# Side-chain replacements in a minibinder for fibrillarin

The target was the eukaryotic rRNA 2'-O-methyltransferase fibrillarin.

Target sequence: MPPGSKVLYLGAASGTTVSHVSDIVGPEGLVYAVEFSHRPGRELINVAKKRTNIIPIIEDARHPHKYRMLIGMVDTIFADVAQPDQGRIVALNAQHFLKNGGHFVISIKASCIDSTAQPEAVFAAEVKKMQADKLKPQEQITLEPYERDHAVVVGVYRPLPKST

Starting binder: QKKKRRRKKAKELSAEIIENIIEIFADIGKNGKFSKDDRKKYRKIRKLLEELYKLAKDSDDDAKEEYPSLLFLFAILEYLIERSQ

The predicted pose of the binder on its target:
Amino acid sequence: MPPGSKVLYLGAASGTTVSHVSDIVGPEGLVYAVEFSHRPGRELINVAKKRTNIIPIIEDARHPHKYRMLIGMVDTIFADVAQPDQGRIVALNAQHFLKNGGHFVISIKASCIDSTAQPEAVFAAEVKKMQADKLKPQEQITLEPYERDHAVVVGVYRPLPKST
Amino acid sequence: QKKKRRRKKAKELSAEIIENIIEIFADIGKNGKFSKDDRKKYRKIRKLLEELYKLAKDSDDDAKEEYPSLLFLFAILEYLIERSQ
Repeated sequence: MPPGSKVLYLGAASGTTVSHVSDIVGPEGLVYAVEFSHRPGRELINVAKKRTNIIPIIEDARHPHKYRMLIGMVDTIFADVAQPDQGRIVALNAQHFLKNGGHFVISIKASCIDSTAQPEAVFAAEVKKMQADKLKPQEQITLEPYERDHAVVVGVYRPLPKST
Repeated sequence: QKKKRRRKKAKELSAEIIENIIEIFADIGKNGKFSKDDRKKYRKIRKLLEELYKLAKDSDDDAKEEYPSLLFLFAILEYLIERSQ
């Protein structure tokens, strides 16, 4: 995610992490920040008023066709959506917006998905769901020693090649 | 007073963490290498995150908001560092 990168951020909430991503990519980069909830969405819009490289989109990330005219191709998709179907949501958005060879970064909190299962089992199940949705996870980063029930999955989007 | 001081400290820690993260991302993006100076910044970020974590465990509202966000970005930075070898 170098300076000048274009980022699609799913689950932007009130914009705390989005504001940091905006600072990382800098004024030549761009952050499309998708948030469905209207209350956090108003706070996100206020953040975007102060940072011209943030474009707030108050829409349901499950329906990327509804905002596809607002977004060009992006280099990276970030997802911090506390939903069991997060992998599918990322795959749908990647089909519309993520360039071939682009990266995805998915935040998983095991307790938000299944608080009764071991975190390692939850992470493994989520990775399988991502693979079923045509995502290629490359690395799982645990946040040890700070948060043991939280992982970040990083991967590359390479859609299945068409037949020769 | 004390609560006020802890909130100010959490925001100061957060600003310093993100500033160092930004500098490393920019340096790797420009030079393609994880430099000696970047390694010093990386170690500083780890130290500051430990301090911010302690404030978040003590229920500081600003630390509870910022710590998960900055930890997430630090994990991405670690990924980039490994790939820049």

Nothing was measured at the bench: all structures and effects on binding were computed.

## Step 1: L73N

In the L73N variant, predicted binding was weaker than in the starting design, which remained the running best. L73, in the binder's third helix, had packed against H20 and I24 of a target helix. With asparagine, the complex could not be placed reliably. A polar amide was probably a poor partner for the greasy I24.

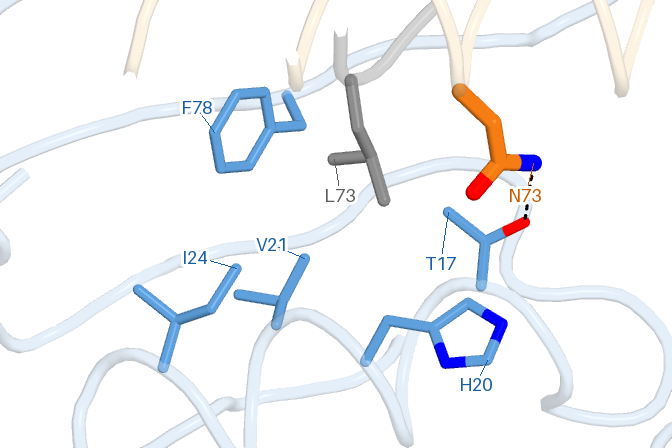
L73N near target T17, H20, V21, I24 and F78, with the old side chain gray, the new one orange and target residues blue. These views use one predicted model apiece and draw its polar contacts as dashes; a bond that most other predictions lack is treated as absent in the text.

## Step 2: R83H

Predicted binding with R83H held, and the replacement was not kept. Near the end of helix 3, arginine had hydrogen-bonded to target Q138, whereas the shorter histidine only grazed E139. That hydrogen bond apparently contributed little here.

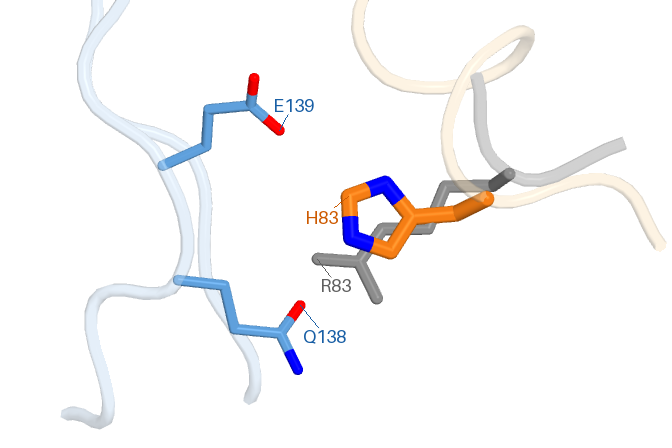
R83H beside target Q138 and E139.

## Step 3: P68H + F72L + L73V

With P68H + F72L + L73V, the modelled complex was more stable, and this became the running best. All three lay in helix 3. Proline had made no steady contact, but H68 hydrogen-bonded to target E147.

The other replacements reduced packing. F72 had reached target T17, F78, V105, S107 and V152, while leucine kept only F78, and V73 merely brushed the target helix. Meanwhile, binder A75 met target V152 and binder I76 met M1. Smaller side chains may have let the helix settle differently, but no replacement could be credited alone.

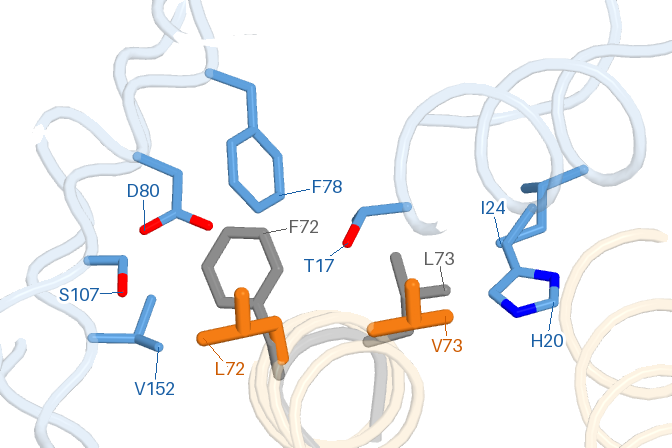
F72L and L73V among target T17, H20, I24, F78, D80, S107 and V152.

## Step 4: I22T

Predicted binding deteriorated after I22T, so it was dropped. In helix 1, I22 had rested on target D23 and I24, which the smaller, more polar threonine scarcely reached. Binder I18 regained contact with I24, but perhaps too little to compensate.

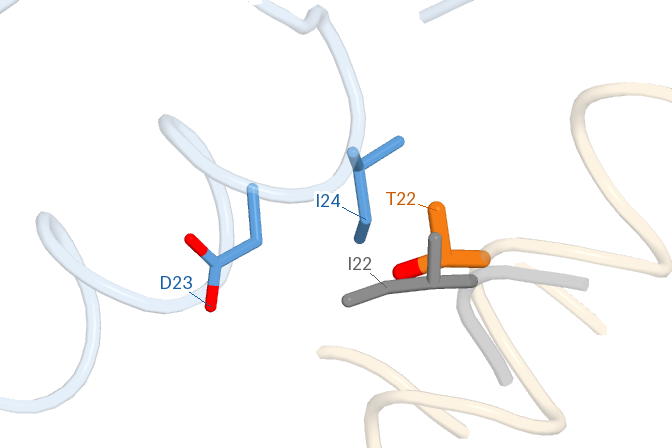
I22T opposite target D23 and I24.

## Step 5: R46F + L49I + Y79L

R46F + L49I + Y79L lowered predicted binding relative to the running best and was discarded. In helix 2, F46 and I49 packed on target Y146, which their predecessors had only skimmed. In helix 3, L79 kept contact with target E139 and V154 and reached I141, but lost tyrosine's packing and hydrogen bond with H103. Binder L71 also left L143. These losses may have outweighed the new packing.

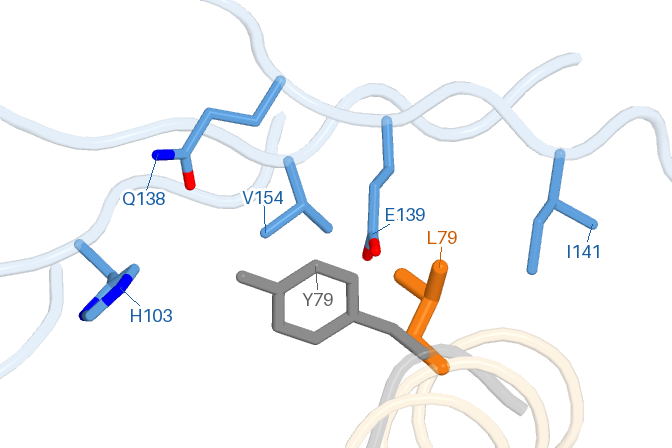
Y79L among target H103, Q138, E139, I141 and V154.

## Step 6: G29S + I76V + E78Q

The G29S + I76V + E78Q variant gained predicted affinity and became the running best. S29, in helix 1, touched target P3, where glycine had no steady contact. In helix 3, V76 preserved isoleucine's contacts with target M1, F78 and V105, and Q78 settled onto I141, which glutamate had hardly touched. Binder H68 also hydrogen-bonded to target D80, and L72 packed against it. Removing a charge beside the hydrophobic I141 plausibly helped, though it was never tested alone.

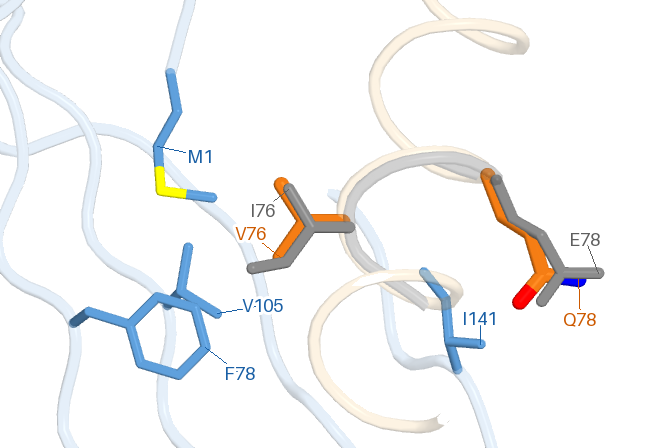
I76V and E78Q with target M1, F78, V105 and I141.

## Step 7: L80D

In the L80D variant, binding was computed to be stronger than in the running best, and it was carried forward. Leucine, late in helix 3, had no steady partner. Aspartate hydrogen-bonded to the backbone of target M1, so the gain probably came from engaging an unused position. Binder H68 also picked up target H150, while L72 lost contact with the target's D80.

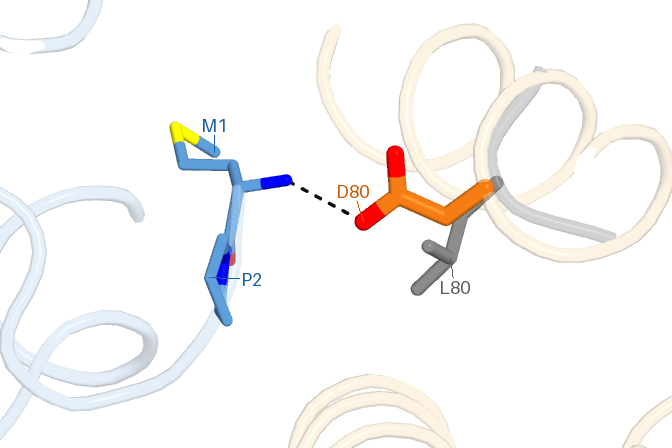
L80D beside target M1 and P2.

## Step 8: V73K + Y79N

Predicted binding with V73K + Y79N worsened sharply, and neither was kept. V73 had packed on target I24, while Y79 had lain against H103, E139 and V154 and hydrogen-bonded to H103 and Q138. The variant had no trustworthy binding geometry. Lysine put a charge at a hydrophobic contact and asparagine lacked tyrosine's ring and reach, so either could have been responsible.

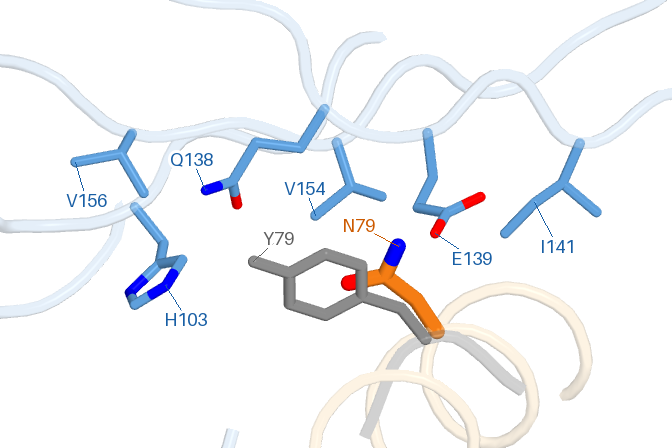
Y79N, with the variant overlaid on the earlier design's pose, near target H103, Q138, E139, I141, V154 and V156.

## Step 9: D80W

Once the binder acquired D80W, the predicted complex was more stable, giving a new running best. Tryptophan gave up the hydrogen bond to the M1 backbone and instead lay against target M1, P2 and H103. Its broad ring seemed to offer more than aspartate's polar contact had.

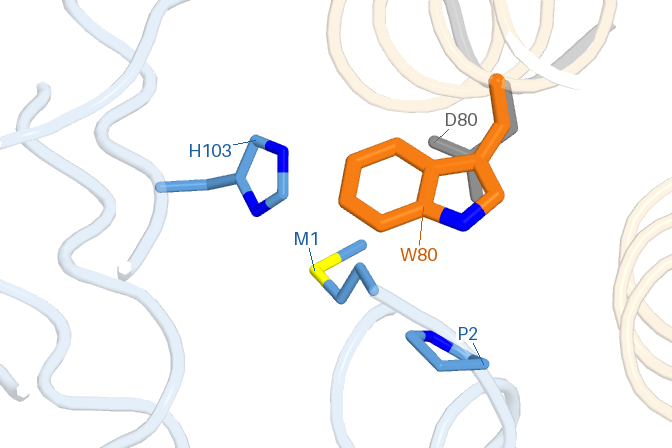
D80W with target M1, P2 and H103.

## Step 10: K2R + E66Q + W80Y

After K2R + E66Q + W80Y, predicted binding remained comparable, and the running best stood. Binder position 2 made no steady contact with either side chain. Q66, in helix 3, kept glutamate's hydrogen bond to target H20, which evidently needed no charge. Y80 lost P2 and H103 but packed on M1 and hydrogen-bonded to its backbone, possibly an even trade.

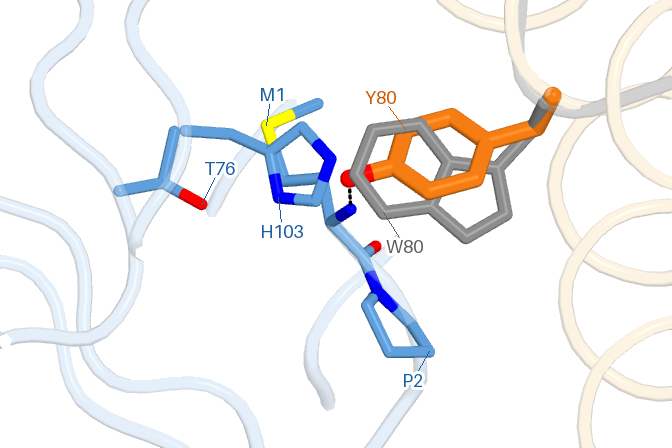
W80Y near target M1, P2, T76 and H103.

## Step 11: H68Y + S69L

H68Y + S69L weakened predicted binding severely and was set aside. H68 had hydrogen-bonded to target E147 and packed against H150, and S69 had hydrogen-bonded to T17. No dependable arrangement emerged for the variant. Both replacements added bulk, and leucine had no hydroxyl for T17, so crowding or lost hydrogen bonds were likely causes.

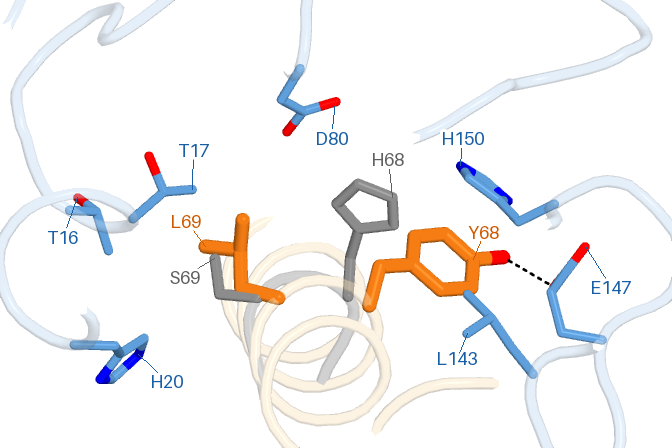
H68Y and S69L with target T16, T17, H20, D80, L143, E147 and H150.

## Step 12: E65D + S69D + A75L

The E65D + S69D + A75L variant lost a great deal of predicted affinity and was not retained. In helix 3, E65 had hydrogen-bonded to target S14 and T16, S69 to T17, and A75 had packed on I141 and V152. The variant's placement was too uncertain to read contacts from. Shortening position 65, charging 69 or enlarging 75 could each have spoiled a close fit.

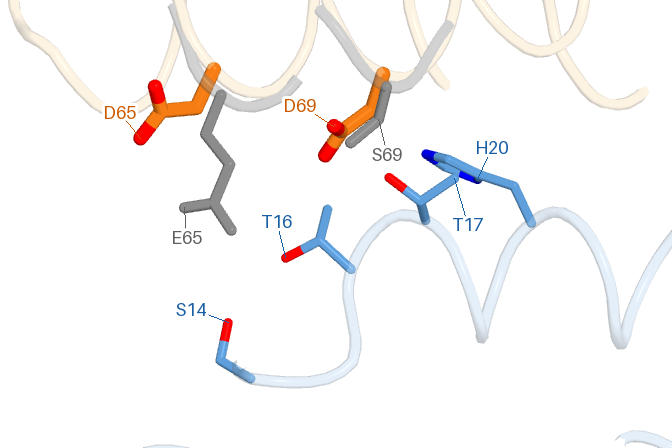
S69D and E65D near target S14, T16, T17 and H20.

## Step 13: I22T

In the I22T variant of this later binder, predicted binding was about as strong as in the running best, which stayed unchanged. Threonine lost target D23 but this time still packed on I24. That retained contact may explain why the replacement was costly in step 4 and tolerated here.

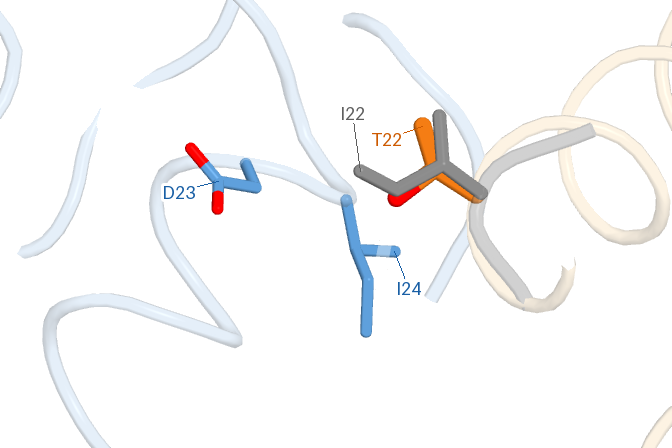
I22T alongside target D23 and I24.

## Step 14: Y67L + E82R

Predicted binding with Y67L + E82R improved, and both were carried forward. Late in helix 3, E82 had sat close to the like-charged target E139, and arginine turned that repulsion into a salt bridge. L67 barely reached target Y146, on which tyrosine had packed, but E50 in binder helix 2 now hydrogen-bonded to it. Binder L72 regained target D80, and H68 lost H150. The charge reversal was the likeliest benefit, although it was not isolated.

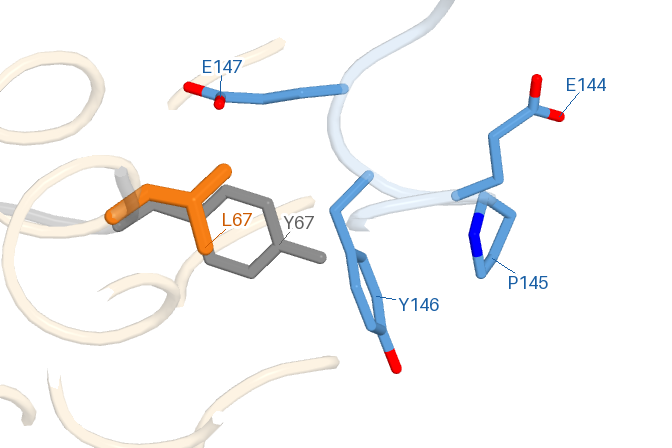
Y67L near target E144, P145, Y146 and E147.

## Step 15: L49Y + S69H + W80Y

With L49Y + S69H + W80Y, the modelled complex was far less stable, so the running best stood. Y49 gained packing on target Y146, and Y80 kept P2 while adding packing and a backbone hydrogen bond at M1. H69 still hydrogen-bonded to T17, but lost serine's packing there and its bond to the backbone. Binder E65 lost its hydrogen bonds to S14 and T16, and I21 left I24. Since W80Y had been tolerated in step 10, I suspected the bulkier residue at 69.

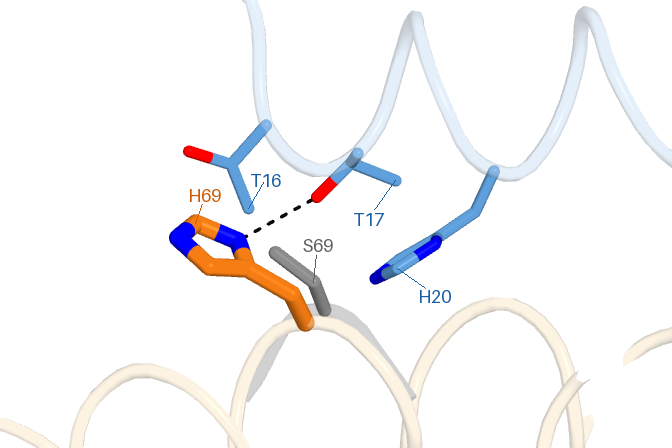
S69H against target T16, T17 and H20.

## Step 16: E66D + L71F + V76E

Predicted binding deteriorated after E66D + L71F + V76E, and these helix 3 replacements were dropped. The shorter D66 lost the hydrogen bond to target H20. F71 kept L143 and Y146 but lost E147. E76 hydrogen-bonded to H103 and the M1 backbone, yet abandoned valine's packing on F78 and V105. Binder I18 and I21 also lost I24. The new polar contacts apparently could not repay these losses.

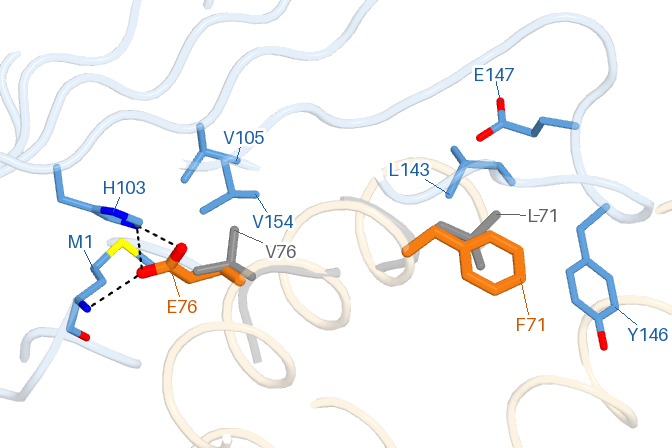
V76E and L71F with target M1, H103, V105, L143, Y146, E147 and V154.

## The final design

The best design overall came from step 14 and carried G29S + Y67L + P68H + F72L + L73V + I76V + E78Q + L80W + E82R. It was predicted to bind far better than the start, with a confidently modelled interface.

Final binder: QKKKRRRKKAKELSAEIIENIIEIFADISKNGKFSKDDRKKYRKIRKLLEELYKLAKDSDDDAKEELHSLLLVFAVLQYWIRRSQ

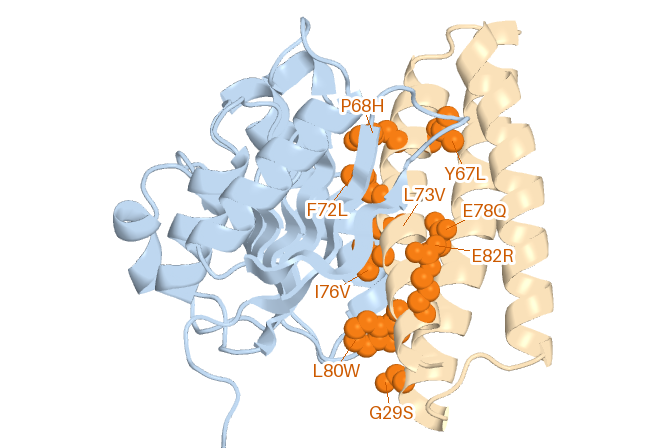
The whole final complex, with the target pale blue, the binder pale orange and side chains that differ from the start as orange spheres.

## What the target wants

The predictions favored an interface carried by helix 3, with small to medium hydrophobic side chains along its middle. Binder L72, A75 and V76 covered the target's strand residues F78, V105, I141 and V152, and L71 met the loop at L143 and Y146. V73 shared target I24 with the nonpolar face of helix 1.

Around this core, the favored polar residues were glutamate at 65 for target S14 and T16, a long hydrogen-bonding side chain at 66 for H20, histidine at 68 for target D80 and E147, and serine at 69 for T17. At the helix's far end, the predictions favored neutral Q78, tyrosine at 79 for H103 and Q138, an aromatic ring at 80 for the target's N-terminus, and arginine at 82 opposite E139.

They argued against polar or charged residues at 73, anything larger than serine at 69, a charge at 76, and removing the ring at 79. Except for L73N, those warnings rested on combined replacements.